# Mutations in a nanobody designed against YabP

The target was YabP, a sporulation protein from Eubacteriales; the sequence used may represent a single domain. The binding site consisted mainly of strand residues, together with part of an adjoining loop. All structures and outcomes described here were computed, and none was measured in an assay.

Target sequence: MTDERKSSTKTPHSLILENRKLLTATGVSNVDSFDEDTIIAYTDLGEIVIKGKGLHISKLNLETGEMNLDGEINSVSYSENQSASTGFFSKLFK

Starting nanobody: QVQLQESGGGLVQAGGSLRLSCAASGSVSSRDLMGWYRQAPGKQREFVAISQGGSTSPAGSVKGRFTISRDNAKNTVYLQMNSLEPEDTAVYYCNVQINRRQYWGQGTQVTVSA

This is the structural model for those sequences.
Amino acid sequence: MTDERKSSTKTPHSLILENRKLLTATGVSNVDSFDEDTIIAYTDLGEIVIKGKGLHISKLNLETGEMNLDGEINSVSYSENQSASTGFFSKLFK
Amino acid sequence: QVQLQESGGGLVQAGGSLRLSCAASGSVSSRDLMGWYRQAPGKQREFVAISQGGSTSPAGSVKGRFTISRDNAKNTVYLQMNSLEPEDTAVYYCNVQINRRQYWGQGTQVTVSA
């Protein structure tokens, strides 16, 4: 296996949402953008979009892929990363 | 191709203050995420504060004590560190994210003595 995870502590992607006020995420590789209304982050399963009010990232560890945020969370959704999807299909057809 | 130059680290007594600076060279937009991370011996690198556009988000452990700010004309990000505690002792790294790629500075040592 050429893709080893010996030095990585990254966990699979998961979300825990408590009382619509605290969101704990694993498997987060990047934060694409943030403000008090919207947080967009990248995971291996696609971009996660978190919308709400007074959003604040309280913990972020991109080496382990952990992200904690708090505030009033109104929605959590995924959007497909088009360039990642395109690259994957291109490799399959060749 | 982005180069980051940190400065402002040093030794300070508990309760004191330091101001870190990080000048970025190359193409960095005000919309690129810039921030500060730190790593203490034997620990993982942890987030301290991030900035994007006019938005900032300090880590819970430093909220109210540390303030990130950004001077887009100088392409420089700052970390004002007040009420320093021995637990803040670490190497502090500047970071910028461009097109989902992370660029890191060399780090500057901050040591807080009791």

Residues were numbered sequentially along each chain, without an antibody numbering scheme. Every mutation was made in the binder, and each mutant was built from and compared with the running best, initially the starting nanobody.

## 1. Binder position 57

Serine 57 in CDR2 was changed to glutamate. The serine had rested against target Phe34 and hydrogen-bonded to the backbone of target Ile57.

The mutant ranked lower and was set aside. Glu57 kept the Phe34 contact but hydrogen-bonded to target His56 instead. The binder moved, gaining contacts with target Ser29 and Leu62 while losing those with target Asp35 and Ser58. The longer side chain probably fitted poorly where a short hydroxyl had reached the target backbone.

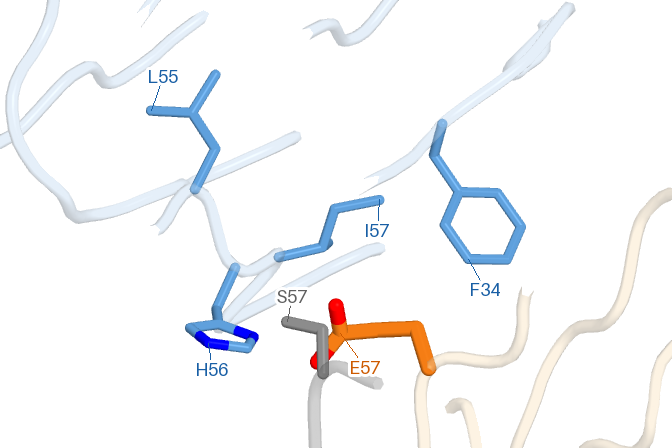
Serine 57 to glutamate near target Phe34, His56 and Ile57, with the old side chain in gray, the new one in orange and target residues in blue. Here and below, any dashes link polar atoms that lie close in one sampled model; the text goes by what most predictions agree on, which may be fewer bonds.

## 2. Binder position 52

Glutamine 52 in CDR2 was changed to leucine. Its amide had hydrogen-bonded to the backbone of target Asp32 and Phe34, and it had lain against target Ser33 and Phe34.

Predicted binding was weaker, so the glutamine stayed. Leu52 preserved the packing but not the hydrogen bonds. The binder shifted, and its Ser55 exchanged contact with target Asp35 for a bond to the Phe34 backbone. Leucine has no polar side-chain atoms to satisfy an exposed strand backbone, which may explain the loss.

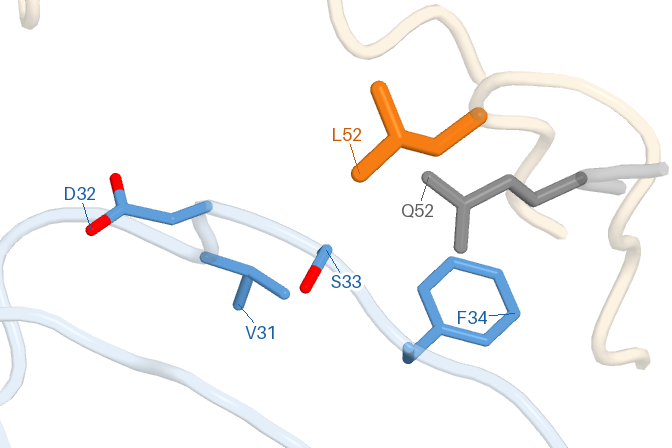
Glutamine 52 to leucine beside target Asp32, Ser33 and Phe34.

## 3. Binder position 100

Arginine 100 in CDR3 was changed to tyrosine. It had lain against target Tyr42, with its backbone hydrogen-bonded to target Asn30.

The mutation was predicted to be severely damaging and was dropped. The mutant could not be placed reliably on the target. A rigid ring presumably could not substitute for the long, flexible, positively charged arginine.

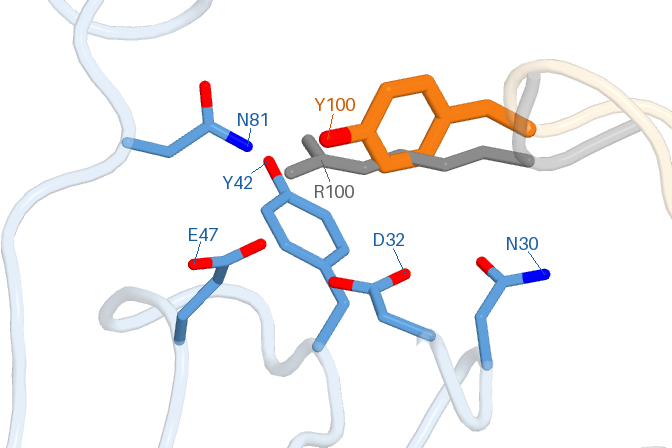
Arginine 100 to tyrosine, overlaid on the earlier design's pose, near target Asn30, Asp32 and Tyr42.

## 4. Binder positions 33 and 51

Leucine 33 in CDR1 was changed to isoleucine, and serine 51 in CDR2 to threonine. The leucine had contacted target Val31 and Phe34, while the serine had only grazed Phe34.

This mutant ranked higher and became the running best. Both new residues had the same partners as before, so the contacts did not explain the gain. Their β-branched side chains may have steadied the local backbone, but neither mutation was tested alone.

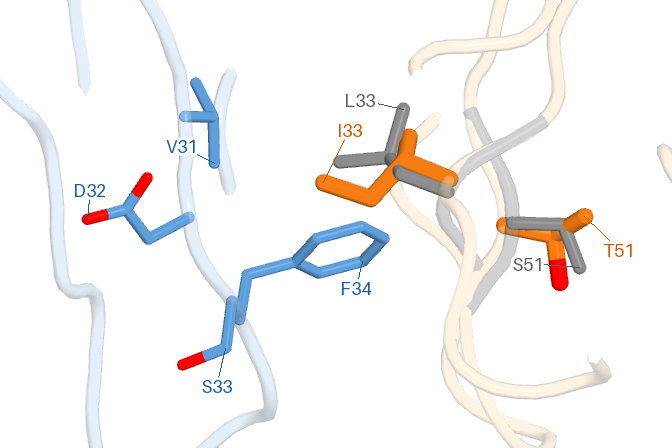
Leucine 33 to isoleucine and serine 51 to threonine near target Val31 and Phe34.

## 5. Binder position 56

Threonine 56 in CDR2, which had made only slight contact with target Phe34, was changed to lysine.

The mutation was predicted to be tolerated, with essentially no change in rank, and was not carried forward. Lys56 remained just as peripheral, and its charge apparently found no useful partner.

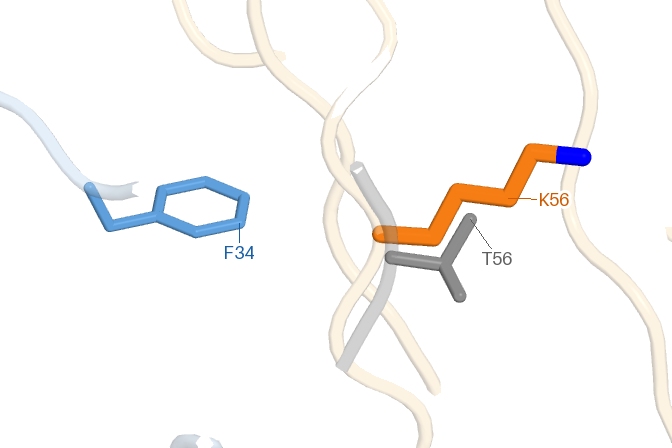
Threonine 56 to lysine near target Phe34.

## 6. Binder positions 55 and 57

In CDR2, serine 55 was changed to tyrosine and serine 57 to tryptophan. Ser55 had contacted target Phe34 and Asp35. Ser57 had contacted target Phe34 and Ile57, hydrogen-bonding to the backbone of the latter.

A large predicted loss followed, and both serines were kept. No dependable binding arrangement emerged. Two bulky rings probably crowded a region that had lain close to the target, although their separate effects were unknown.

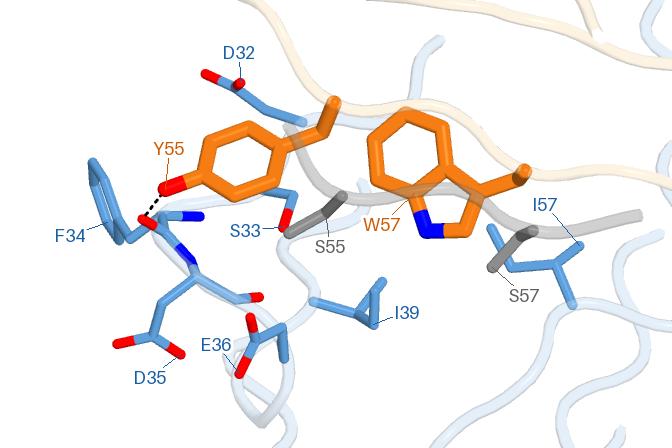
Serine 55 to tyrosine and serine 57 to tryptophan near target Phe34, Asp35 and Ile57.

## 7. Binder positions 97 and 102

In CDR3, glutamine 97 was changed to leucine and glutamine 102 to serine. Gln97 had lain against target Asn30 and hydrogen-bonded to both it and the target Val31 backbone. Gln102 had brushed target Asn30 and Leu62.

The pair ranked lower and was discarded. Leu97 settled against target Leu62, Ser102 made no consistent contact, and the backbone bond between binder Gly60 and target Ser58 disappeared. The new hydrophobic contact apparently did not offset the other changes, but the loss could not be assigned to either mutation.

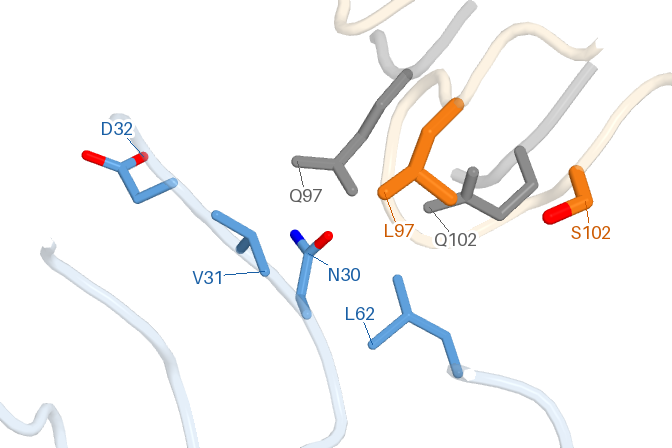
Glutamine 97 to leucine and glutamine 102 to serine near target Asn30, Val31 and Leu62.

## 8. Binder positions 51 and 52

Threonine 51 was changed to isoleucine and glutamine 52 to aspartate. The threonine had been at the margin of target Phe34, while the glutamine had contacted target Ser33 and Phe34 and bonded to the Asp32 and Phe34 backbone.

Predicted binding was much weaker, with no trustworthy placement, and the running best stood. Aspartate is shorter than glutamine, cannot normally donate side-chain hydrogen bonds, and would have brought negative charge near target Asp32. Ile51 may also have contributed.

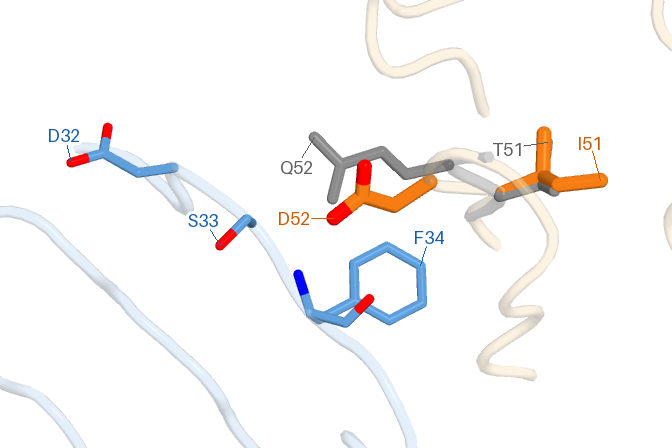
Threonine 51 to isoleucine and glutamine 52 to aspartate, overlaid on the earlier design's pose, beside target Asp32, Ser33 and Phe34.

## 9. Binder position 103

Tyrosine 103 in CDR3 was changed to arginine. The tyrosine had made no lasting contact with the target.

The mutation was predicted to be advantageous and entered the running best. Arg103 made no lasting contact either, so the interface offered no direct explanation. An effect on CDR3 conformation or longer-range attraction to acidic target residues was possible.

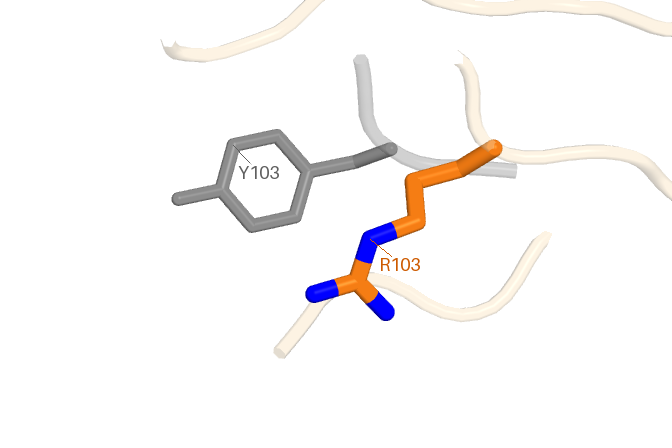
Tyrosine 103 to arginine, with no target residue close enough to be drawn.

## 10. Binder positions 50 and 100

Isoleucine 50 in CDR2 was changed to tyrosine, and arginine 100 to serine. The isoleucine had rested on target Phe34. In the running best, the arginine had contacted target Asn30 and Tyr42 and hydrogen-bonded to Tyr42.

The mutant ranked far lower and was rejected. Its position on the target was too uncertain for contacts to be assigned. Tyr50 may have been too large beside Phe34, Ser100 too short to reach Tyr42, or both.

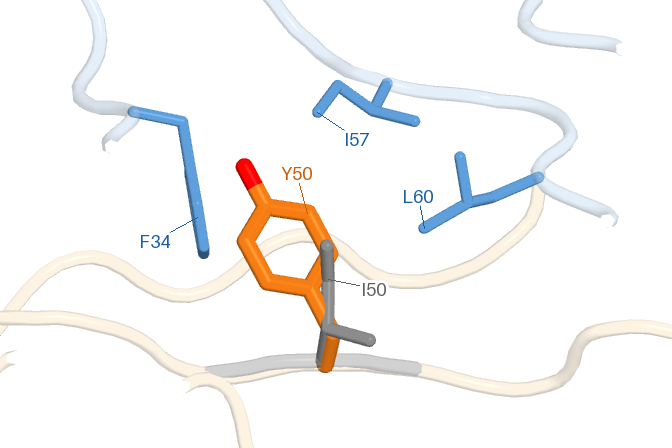
Isoleucine 50 to tyrosine, overlaid on the earlier design's pose, near target Phe34, Ile57 and Leu60.

## 11. Binder positions 33 and 58

Isoleucine 33 was changed to threonine, and proline 58 in CDR2 to valine. Ile33 had contacted target Val31 and Phe34, and the Pro58 backbone had hydrogen-bonded to target His56.

Together these were predicted to be highly damaging, and neither was retained. The binder moved, leaving Thr33 only skimming target Val31, Asp32 and Phe34, and Val58 only skimming target Ile57 and Ser58. Reduced hydrophobic contact at position 33 and the missing His56 bond were both plausible causes.

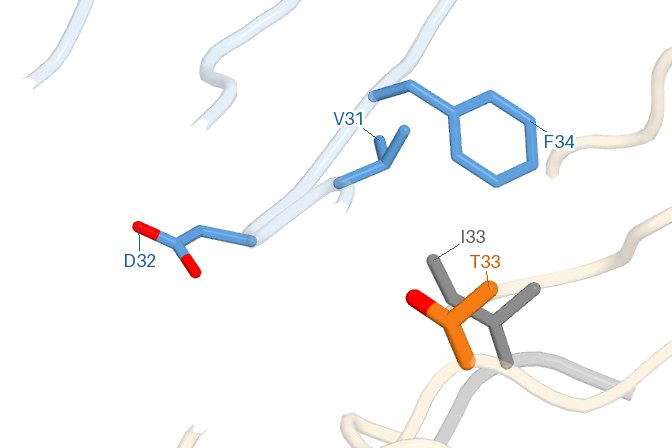
Isoleucine 33 to threonine near target Val31, Asp32 and Phe34.

## 12. Binder positions 52 and 100

Glutamine 52 was changed to histidine and arginine 100 to asparagine. Gln52 had bonded to the backbone of target Asp32 and Phe34 while contacting Ser33 and Phe34. Arg100 had spanned target Asn30 and Tyr42.

The predicted loss was large, leaving the running best unchanged. His52 kept the packing without the backbone bonds, and Asn100 hydrogen-bonded to target Asn30 but no longer reached Tyr42. Polarity alone seemed insufficient without the original length and geometry, though the two effects were not separated.

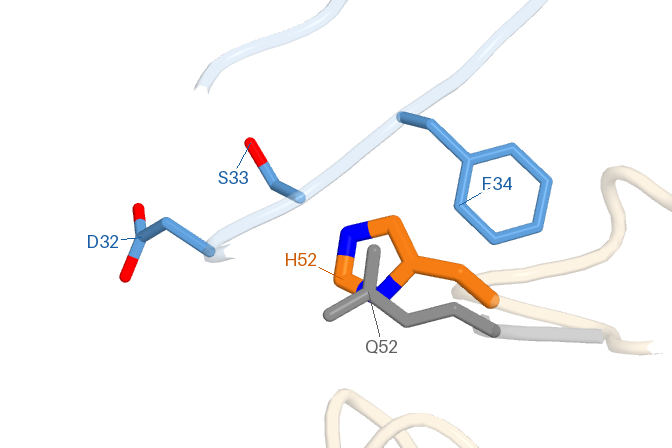
Glutamine 52 to histidine beside target Asp32, Ser33 and Phe34.

## 13. Binder position 56

Threonine 56, still only grazing target Phe34, was again changed to lysine, now in a binder carrying Arg103.

This time the mutant ranked lower, and the threonine remained. Lys56 again made little contact, while binder Arg100 lost its packing against target Asn30. The local contacts did not explain the difference from mutant 5, but lysine had offered no advantage in either background.

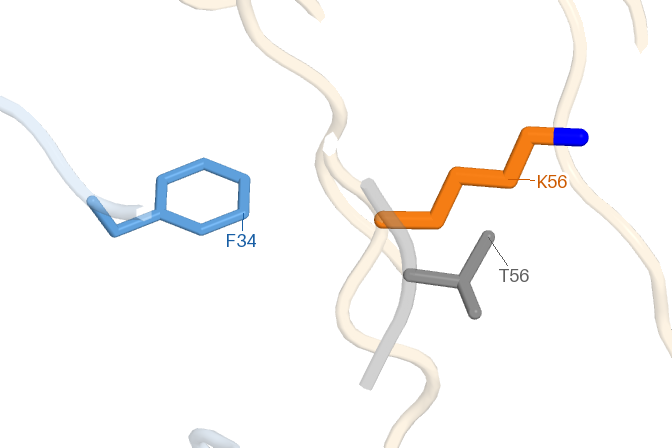
Threonine 56 to lysine beside target Phe34.

## 14. Binder positions 51 and 100

Threonine 51 was changed to isoleucine and arginine 100 to proline. The threonine had lightly touched target Phe34, whereas the arginine had contacted target Asn30 and Tyr42, with a hydrogen bond to the latter.

Predicted binding was far weaker, and the pair was dropped. Ile51 stayed marginal to Phe34, and Pro100 kept only a faint contact with Asn30. Losing the Tyr42 interaction was a likely factor, and proline may also have bent CDR3. A cost from Ile51 could not be excluded.

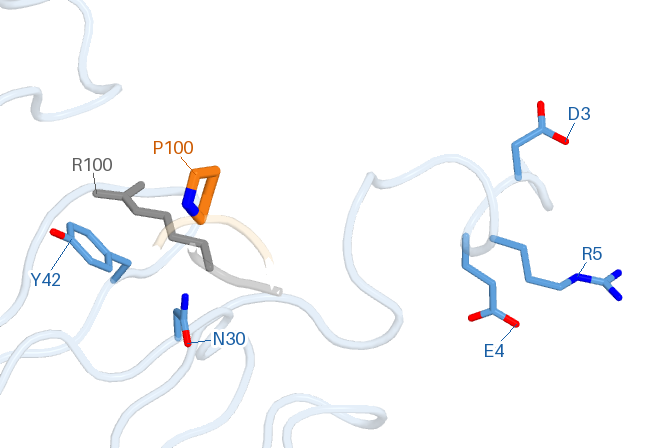
Arginine 100 to proline near target Asn30 and Tyr42.

## 15. Binder positions 58 and 97

Proline 58 was changed to tryptophan and glutamine 97 to leucine. The proline backbone had hydrogen-bonded to target His56. By this stage, Gln97 had only glancing contacts with target Asn30, Val31 and Leu62.

The result was a predicted gain, and this mutant became the running best. Trp58 lay against target His56 and formed a backbone-to-backbone hydrogen bond with target Ile57, while Leu97 contacted target Leu62. Replacing proline freed a backbone NH, but valine would also have done so in mutant 11, suggesting that the ring may have mattered too. Unlike in mutant 7, Leu97 displaced no steady hydrogen bonds, and binder Gln102 was preserved. Neither mutation could be credited alone.

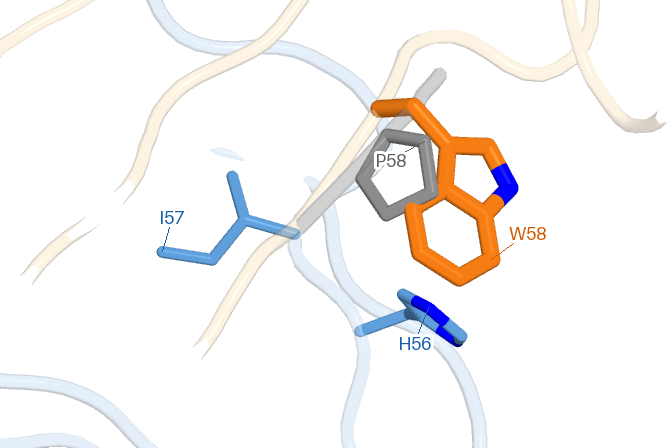
Proline 58 to tryptophan beside target His56 and Ile57.

## 16. Binder positions 100 and 102

Arginine 100 was changed to asparagine and glutamine 102 to arginine. Arg100 had contacted and hydrogen-bonded to both target Asn30 and Tyr42, and Gln102 had rested against target Leu62.

The mutant ranked much lower and was not kept. No reliable complex was obtained. An arginine two positions along apparently could not make up for removing Arg100, and it may itself have disturbed the Leu62 contact.

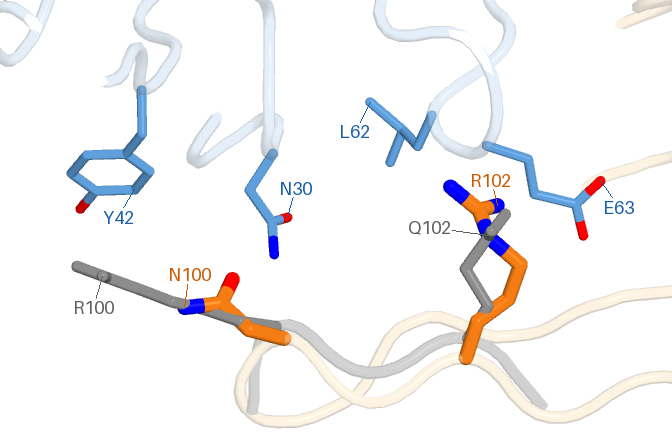
Arginine 100 to asparagine and glutamine 102 to arginine, overlaid on the earlier design's pose, near target Asn30, Tyr42, Leu62 and Glu63.

## 17. Binder positions 56 and 97

Threonine 56 was changed to methionine and leucine 97 to arginine. The threonine had brushed target Phe34 and His56, and the leucine had lain against target Leu62.

The combination was predicted to be strongly damaging and was set aside. Met56 remained peripheral. Arg97 hydrogen-bonded to target Asn30 and the Val31 backbone, much as the original glutamine had, but lost the Leu62 contact. Placing a charge between hydrophobic target residues may have cost more than those bonds returned, although Met56 was not tested separately.

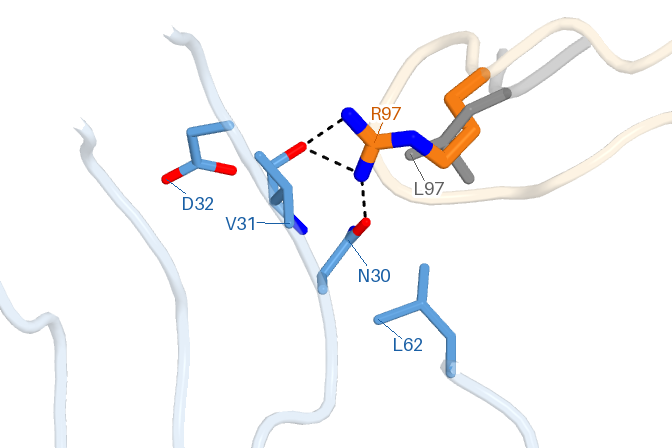
Leucine 97 to arginine near target Asn30, Val31, Asp32 and Leu62.

## 18. Binder position 57

Serine 57 was changed to leucine. The serine had contacted target Ile57 and hydrogen-bonded to its backbone.

Predicted binding was much weaker, and the serine was retained. The mutant had no well-defined position on the target. Leucine added bulk and removed the hydroxyl. Together with the glutamate and tryptophan mutants, this suggested a need for a small side chain able to bond to the target backbone.

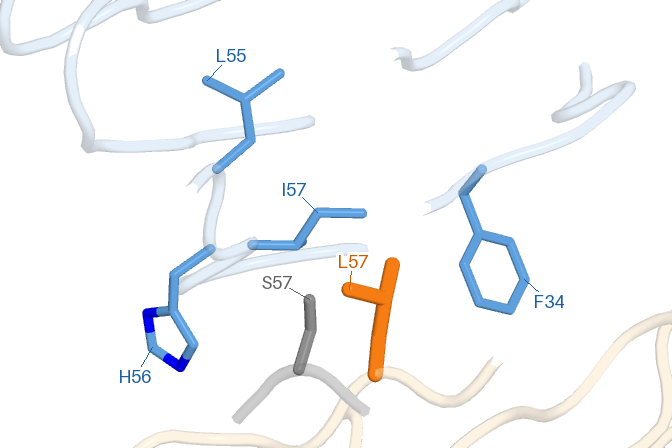
Serine 57 to leucine near target Phe34, His56 and Ile57.

## Overall best design and target preferences

Mutant 15 was the overall best, ranking far higher than the starting nanobody with a confidently predicted interface. It carried five mutations: leucine 33 to isoleucine, serine 51 to threonine, proline 58 to tryptophan, glutamine 97 to leucine and tyrosine 103 to arginine.

Its sequence: QVQLQESGGGLVQAGGSLRLSCAASGSVSSRDIMGWYRQAPGKQREFVAITQGGSTSWAGSVKGRFTISRDNAKNTVYLQMNSLEPEDTAVYYCNVLINRRQRWGQGTQVTVSA

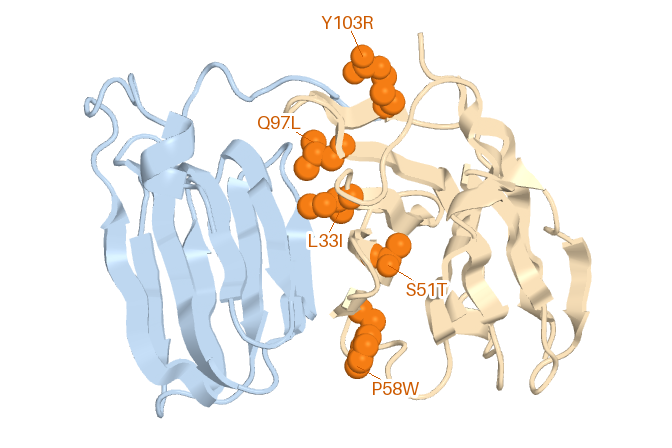
The whole final complex, with the target in pale blue, the binder in pale orange and side chains that differ from the start as orange spheres.

The predictions favored hydrophobic contact around target Phe34, supplied by binder Ile33 and Ile50, combined with hydrogen bonds to the target's strand backbone from binder Gln52 and Ser57. Binder Ser55 lay against target Phe34 and Asp35. In the framework, binder Phe47 covered target Ile57 through Leu60, although it was never varied.

In CDR3, the predictions favored the long, charged Arg100 across target Asn30 and Tyr42, with binder Leu97 and Gln102 against target Leu62. An aromatic ring at binder position 58, beside target His56, was favored jointly with Leu97. Binder Arg103 helped without any direct contact.

The predictions argued most consistently against replacing binder Gln52 or Arg100 and against enlarging binder Ser57. With less certainty, because these mutations came in pairs, they also disfavored bulky rings at binder positions 50 and 55, a small polar residue at 33, isoleucine at 51 and a positive charge at 97.